Side-chain changes in a nanobody against an ABM domain-containing protein

The starting design is a nanobody of 123 residues, posed against an ABM domain-containing protein from Pseudomonadota, a target whose sequence here may be one domain of a longer protein. Every structure and outcome below is a computer model's prediction, and none has been tested in the laboratory. Residues are counted in order along each chain shown, not by an antibody numbering scheme.

Target sequence: MKNEITCVFHLAVNDGQFPAFKELVSRVVEATSKEPGTLSYVYSICDDQKTAHIVERYRQQDVVSHVDITFAPFAEAFLSLVTITGLTVYGEPDDEIRARLNPFGAVYMKPFDGFTR
Starting nanobody: QVQLVESGGGLVQAGGSLRLSCAASGATFRLPTLTWFRQAPGKEREFVAAVVWESDSTTYLPSVKGRFTISRDNAKNTVYLQMSSLKPEDTAVYYCGGLVRLGGNPFNLRYYWGQGTQVTVSS

The nanobody sits on a largely greasy patch of the target. Its third loop, CDR3, supplies L99 and L109 against target F104, F107 against target T85, and Y111 against target A75 and E76, while R101 hydrogen-bonds to the backbone of target P103. Three framework residues join in: F37 lies on target A72 and P73, F47 on target D68 and I69, and W113 on target E76. From CDR1, P32 rests on target P103. In CDR2, A50 meets target D68 and V52 meets target A99 and R100, while S57 hydrogen-bonds to target R100 and T59 to target D68 and R100. Each step below is compared with the reference, the best design so far, which at first is this starting nanobody.

1. Q: What do A50S in CDR2 and R110K in CDR3 do together? In the reference, A50 packs against target D68, and R110 only grazes target L79.
A: Predicted binding is reduced, so the reference stays as it is. S50 now hydrogen-bonds to target D68, and the binder's T59 gains packing on target I69, but K110 has no lasting contact with the target. The contacts do not explain the loss, and with two changes made at once, neither can be singled out.

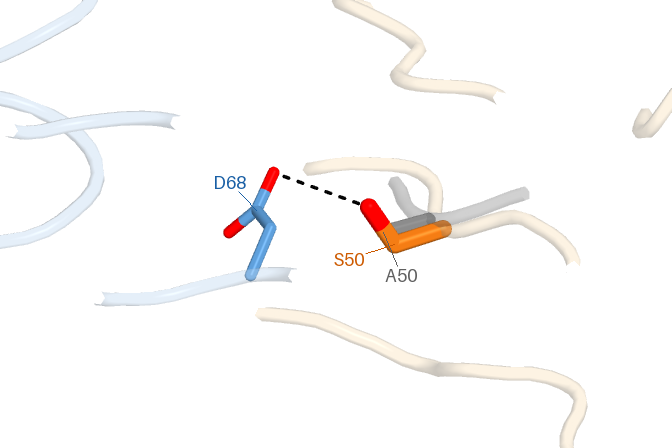
Close-up of A50S, with the old side chain in gray, the new one in orange and target D68 in blue. These views use one predicted model apiece and draw its polar contacts as dashes; the text counts only contacts that most of the models share.

2. Q: What does P32K do in CDR1, where the proline packs against target P103?
A: This change is expected to enhance affinity, and the reference now carries P32K. K32 still lies against target P103, while two other contacts vanish: A50 with target D68, and the R101 hydrogen bond to the backbone of target P103. The contact list therefore does not account for the gain. Lysine is longer, more flexible and positively charged, which may suit this spot better than a compact proline.

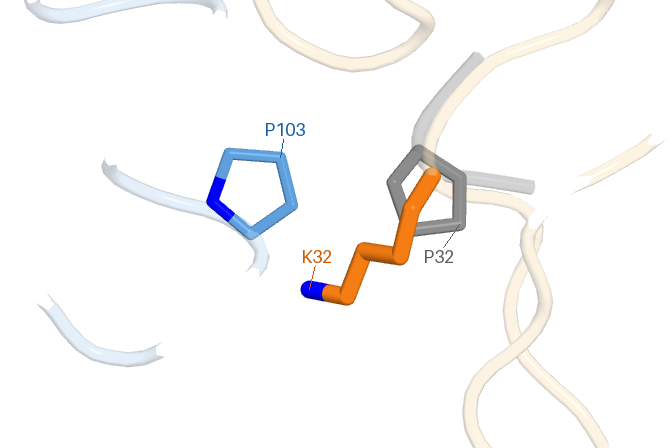
Close-up of P32K beside target P103.

3. Q: How does CDR3 respond to R101H and Y111P? In the reference, R101 no longer has a steady partner on the target, whereas Y111 packs on target A75 and E76.
A: The pair is predicted to be severely damaging, and the reference is kept. The model does not settle on a reliable arrangement, so there are no new contacts to interpret. Proline lacks the aromatic ring that tyrosine lays on the target, a likely part of the problem, but this step alone cannot separate the two changes.

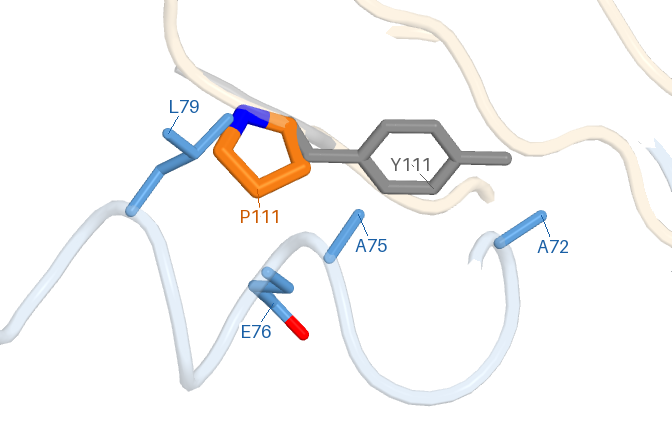
Close-up of Y111P, with the variant laid onto the earlier design's pose, near target A72, A75, E76 and L79.

4. Q: What follows from K32R in CDR1 combined with L109V in CDR3? K32 packs on target P103, and L109 on target F104.
A: The modelled interaction gets weaker, and neither change is carried forward. R32 keeps the contact with target P103, but V109 now touches target L79 instead of F104. The binder's F107 spreads onto target I84, G86 and F104, without rescuing the result. Valine is smaller than leucine, so it may fill the space near target F104 less well, though the pairing leaves this open.

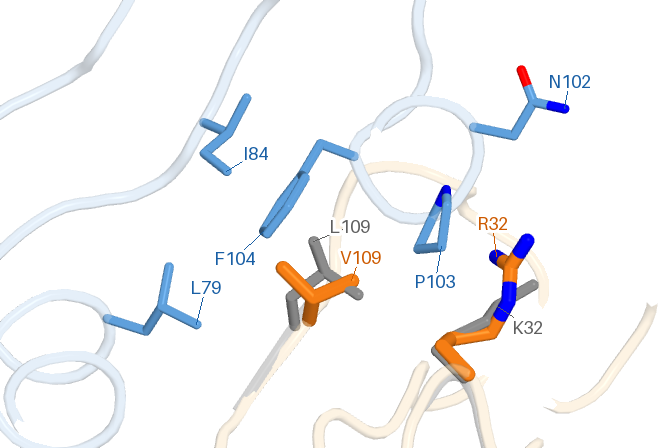
Close-up of L109V and K32R near target L79, I84, N102, P103 and F104.

5. Q: What does Y111F do on its own? It keeps the aromatic ring that packs on target A75 and E76, and removes only the hydroxyl group.
A: It is predicted to diminish binding greatly, so Y111 remains in the reference. No dependable pose emerges. The contacts recorded for Y111 are packing ones that phenylalanine could in principle make too, so they do not explain the size of the drop. The lost polar group may matter in this setting.

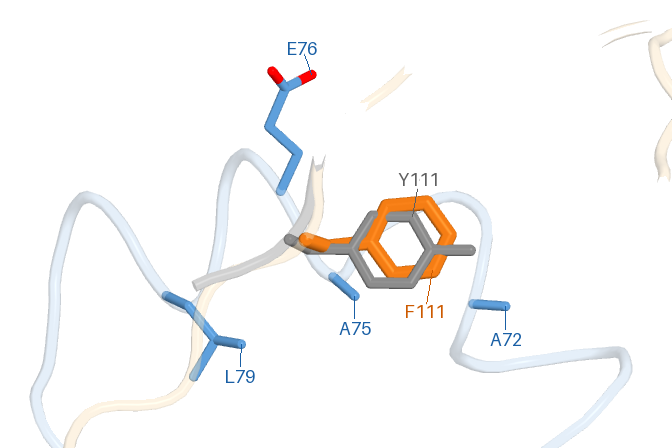
Close-up of Y111F, with the variant laid onto the earlier design's pose, near target A72, A75, E76 and L79.

6. Q: Does Y111F behave differently when R110K comes with it? Y111 packs on target A75 and E76, and its neighbor R110 lightly brushes target L79 and S80.
A: Predicted binding is again reduced by a large margin, and the reference does not move. The model finds no trustworthy placement for either new side chain. Since Y111F fares just as badly alone on this same reference, R110K at least does not rescue it. Lysine keeps arginine's positive charge, so the swap offers little new chemistry.

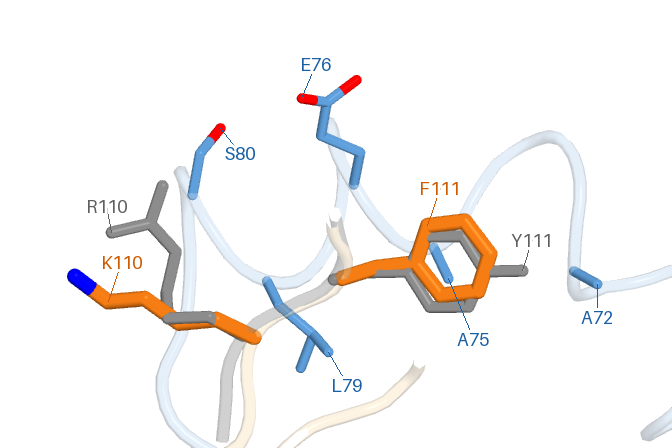
Close-up of Y111F and R110K, with the variant laid onto the earlier design's pose, near target A72, A75, E76, L79 and S80.

7. Q: What does T33M bring to CDR1, where the threonine makes only slight contact with target P103?
A: It is predicted to boost binding, and the reference now carries P32K and T33M. M33 packs on target V67, and the binder's A50 regains its contact with target D68. A likely reason is that methionine's longer, greasier side chain covers nonpolar surface that the short, polar threonine leaves open.

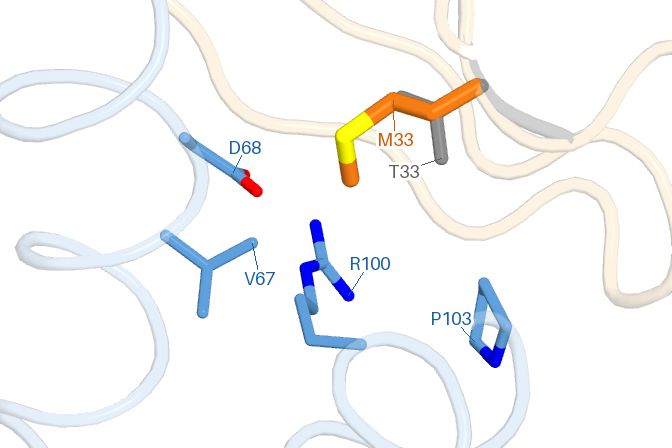
Close-up of T33M near target V67, D68, R100 and P103.

8. Q: Can the CDR3 loop take F107Y and L109Q together? F107 packs on target T85, and L109 on target F104.
A: The two changes are predicted to be strongly damaging, so both residues stay as they were. The binder no longer has a pose the model can stand behind. Glutamine puts a polar group where leucine met the aromatic ring of target F104, which is a plausible cause, but F107Y may share the blame.

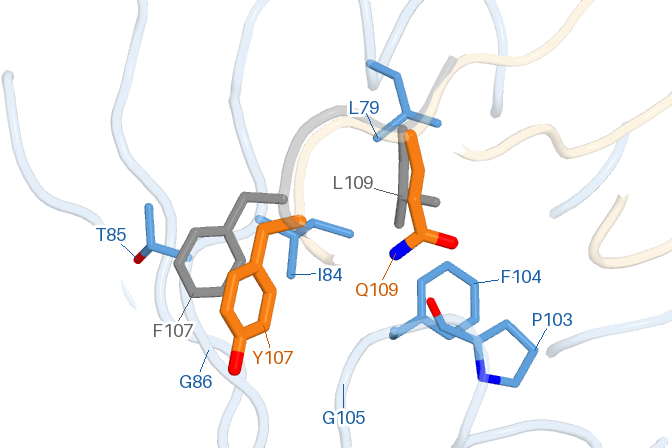
Close-up of F107Y and L109Q, with the variant laid onto the earlier design's pose, near target L79, I84, T85, G86, P103, F104 and G105.

9. Q: What does S55T do in CDR2, where the serine lightly touches target A99?
A: Predicted binding is essentially unchanged, and S55 is kept. T55 does pack on target A99, as its additional methyl group would suggest. That small nonpolar contact seems to add too little to matter.

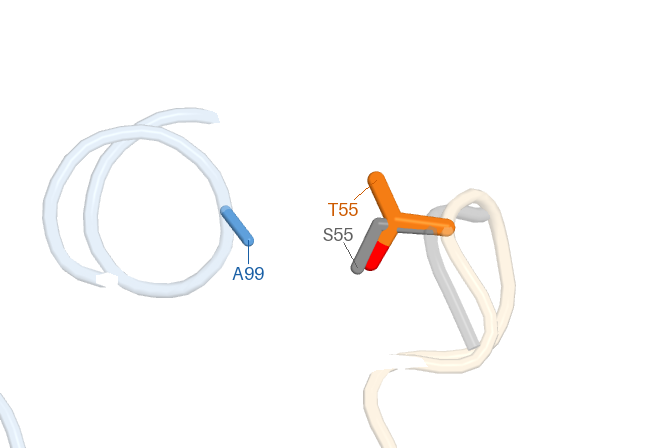
Close-up of S55T beside target A99.

10. Q: What if the aromatic residue at 111 becomes a polar, flexible one, Y111Q? The tyrosine packs on target A75 and E76.
A: The change is expected to reduce affinity severely, and the reference holds. Q111 touches target L79 rather than A75 and E76, and a hydrogen bond between the binder's S57 and target E96 disappears as well. Glutamine has no ring to lay on this surface, which probably contributes.

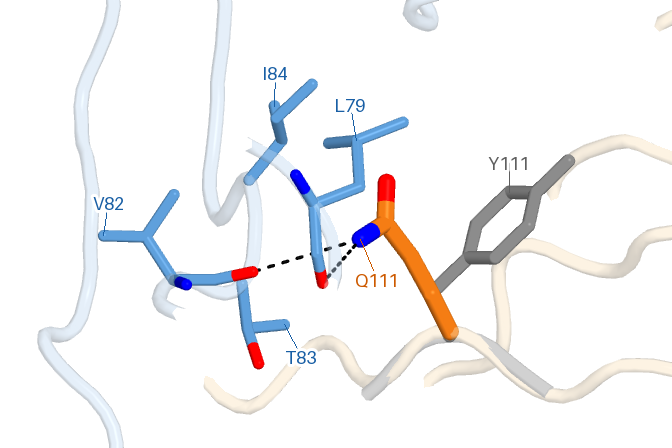
Close-up of Y111Q, with the old binder laid onto the new pose, near target L79, V82, T83 and I84.

11. Q: What does a negative charge do at position 99, through L99E? The leucine, in CDR3, packs on target F104.
A: Here the modelled interaction gets far weaker, and L99 stays. No convincing pose is left. Glutamate is charged and prefers water, so it is likely a poor replacement for a greasy side chain facing target F104.

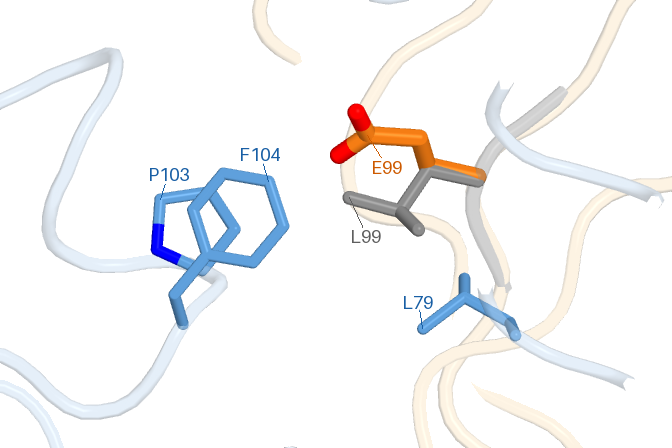
Close-up of L99E, with the variant laid onto the earlier design's pose, near target L79, P103 and F104.

12. Q: How does CDR3 fare with two tyrosines, F107Y and R110Y? F107 packs on target T85, and R110 barely reaches target L79.
A: Predicted binding is reduced markedly, leaving the reference in place. The whole pose shifts: Y107 now lies on target A72 and P73, and Y110 finds no stable contact. Also lost are the contact of A50 with target D68 and the hydrogen bond of S57 to target E96. The extra hydroxyl may not suit the place F107 occupies, but R110Y could equally be what moves the binder.

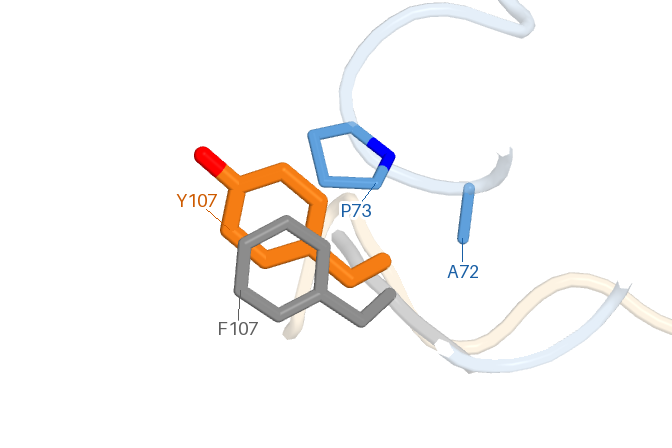
Close-up of F107Y, with the old binder laid onto the new pose, near target A72 and P73.

13. Q: Would a larger greasy residue at position 109, L109F, suit target F104, on which the leucine packs?
A: It is predicted to be highly damaging, so L109 is retained. F109 touches more of the target than leucine did, reaching L79 and P103 as well as F104. More contact does not mean a better prediction here, and the bulkier ring may crowd its surroundings.

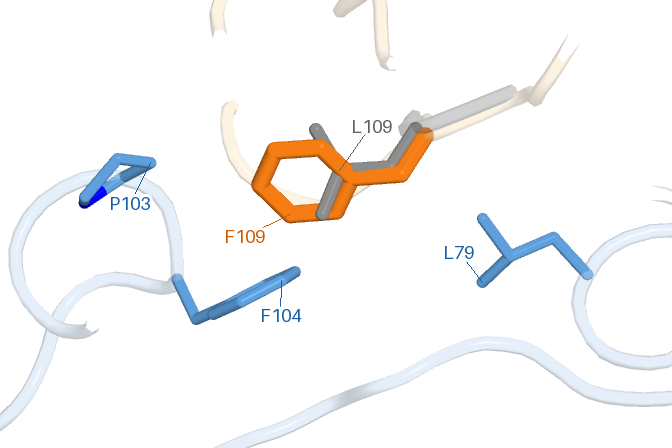
Close-up of L109F near target L79, P103 and F104.

14. Q: What does A50I do in CDR2, where the small alanine packs on target D68?
A: The change is predicted to be tolerated, with no clear gain or loss, and A50 stays in the reference. I50 keeps the contact with target D68. Around it, the binder's M33 gains target R100 and P103, while S57 loses its hydrogen bond to target E96. These gains and losses may roughly cancel.

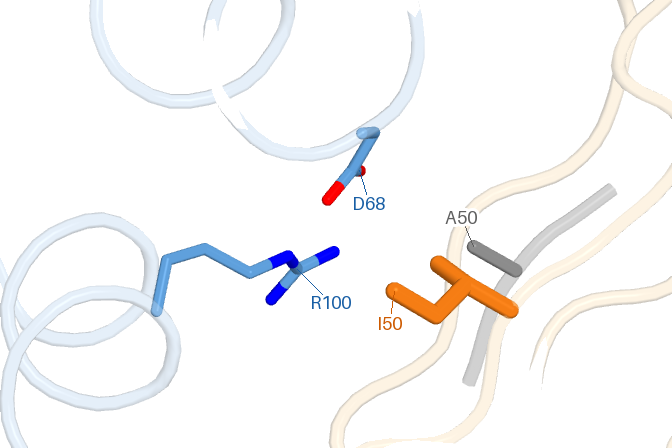
Close-up of A50I near target D68 and R100.

15. Q: Is greasiness without an aromatic ring enough at position 111? Y111L tests this where the tyrosine packs on target A75 and E76.
A: The change is predicted to diminish binding heavily, and Y111 remains. The model cannot place the binder with confidence. Leucine is nonpolar but has neither ring nor hydroxyl, and the loss of the flat aromatic surface is a reasonable suspect.

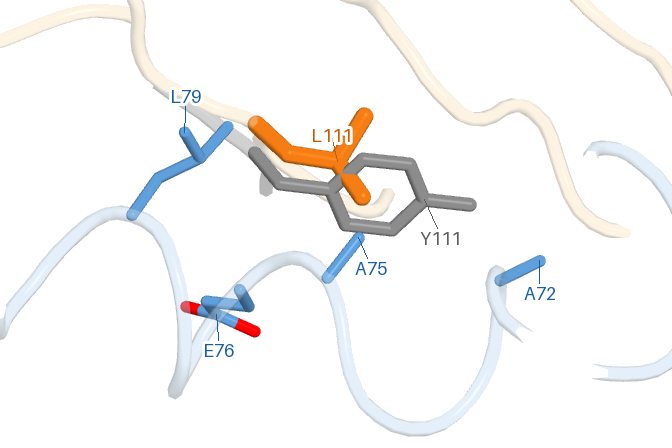
Close-up of Y111L near target A72, A75, E76 and L79.

16. Q: What does Y111F do when P106K accompanies it, on a reference that now also has M33? P106, in CDR3, has no steady contact with the target, while Y111 packs on target A75 and E76.
A: Predicted binding is improved, and the reference now carries P32K, T33M, P106K and Y111F. F111 keeps the packing on target A75 and E76, and K106 settles on target G105. The binder's M33 adds target P103, and F107 adds target I84 and G86. Y111F failed before T33M was in place, so the background matters. K106 may be what makes phenylalanine acceptable, but M33 could also help, and no step separates them.

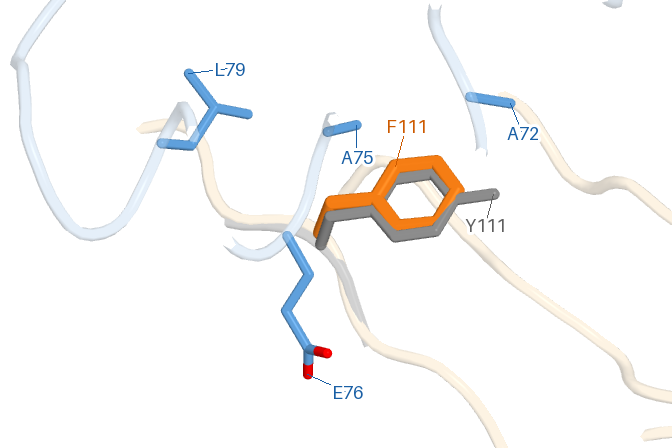
Close-up of Y111F near target A72, A75, E76 and L79.

17. Q: What happens with the largest aromatic side chain at position 109, L109W? The leucine still packs on target F104.
A: The modelled interaction gets weaker, and L109 is kept. W109 covers target L79, P103 and F104, and M33 gains target D68. In exchange, M33 loses target P103, A50 loses target D68 and K106 loses target G105. Tryptophan's bulk probably disturbs its neighbors more than its own contacts repay.

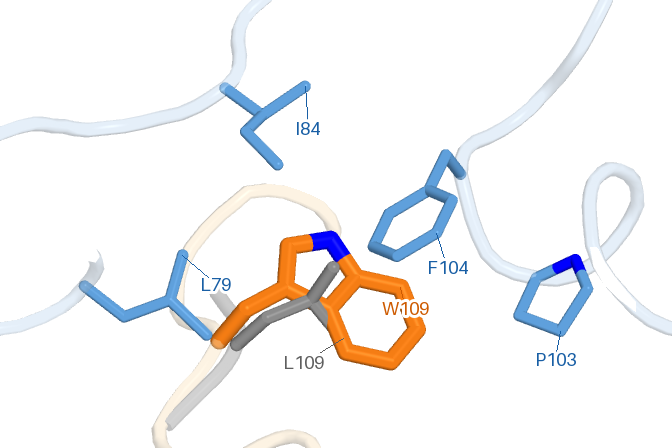
Close-up of L109W near target L79, I84, P103 and F104.

18. Q: What does K32R do by itself in CDR1, where the lysine packs on target P103?
A: Predicted binding is about the same, and K32 stays. R32 packs on target P103 just as lysine does. Both side chains are long and positively charged, which fits the even result.

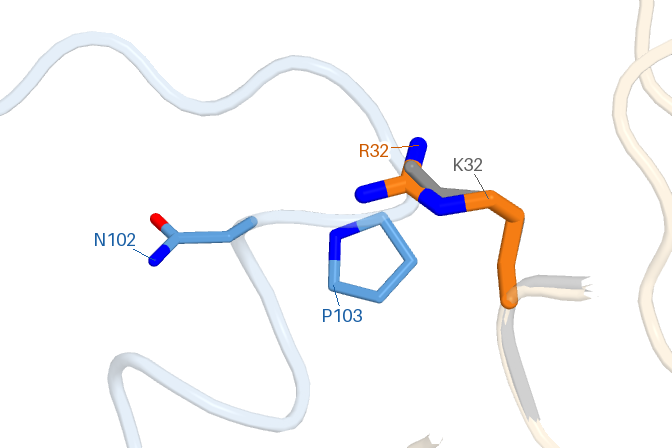
Close-up of K32R near target N102 and P103.

The best design overall is therefore the reference from step 16, with P32K, T33M, P106K and Y111F. It is predicted to bind far better than the starting nanobody, and the model is confident of its pose.

Final nanobody: QVQLVESGGGLVQAGGSLRLSCAASGATFRLKMLTWFRQAPGKEREFVAAVVWESDSTTYLPSVKGRFTISRDNAKNTVYLQMSSLKPEDTAVYYCGGLVRLGGNKFNLRFYWGQGTQVTVSS

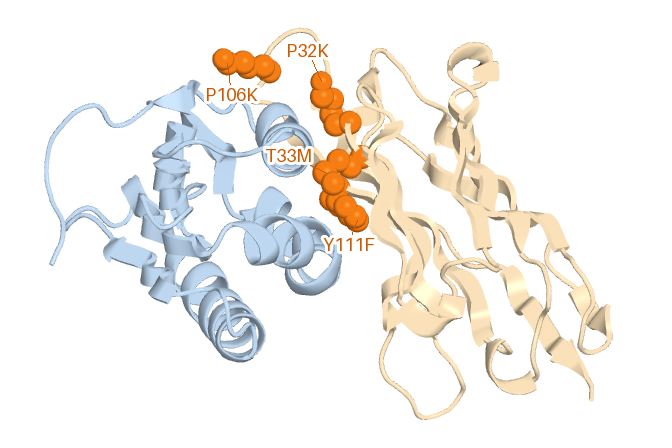
The whole final complex, with the target in pale blue, the binder in pale orange and the side chains that differ from the start as orange spheres.

What does this target want from a binder? The predictions favor a greasy CDR3 core of moderate size. L99 and L109 both face target F104. Glutamate at 99 is predicted to be very damaging, and at 109 phenylalanine and tryptophan both lose ground despite touching more of the target. Valine and glutamine at 109 also fared badly, though only alongside other changes. F107, which lies along target I84, T85, G86 and G105, is best left alone: tyrosine there appeared only in failing pairs, so the doubt remains.

Position 111 calls for an aromatic ring against target A75 and E76. Leucine and glutamine fail there, as does proline in a pair. Tyrosine works, and phenylalanine works only in the design that also has K106 and M33.

In CDR1, the predictions favor a long, positively charged residue at 32, lysine or arginine, beside target P103, and a long greasy methionine at 33 to cover target V67 and P103. In CDR2, position 50 accepts alanine or isoleucine near target D68, while serine was tried only in a losing pair. Position 55 gains nothing from a slightly larger residue.

Some contacts were never tested by a change: F37, F47 and W113 in the framework, V52, and the hydrogen bonds of S57 and T59 to target D68, E96 and R100. Keeping them is the cautious choice. R101 and R110 changed only in pairs, so they teach little. The main things to avoid are charge facing target F104, excess bulk at 109 and the loss of the ring at 111. A longer list of contacts is no guarantee of stronger predicted binding.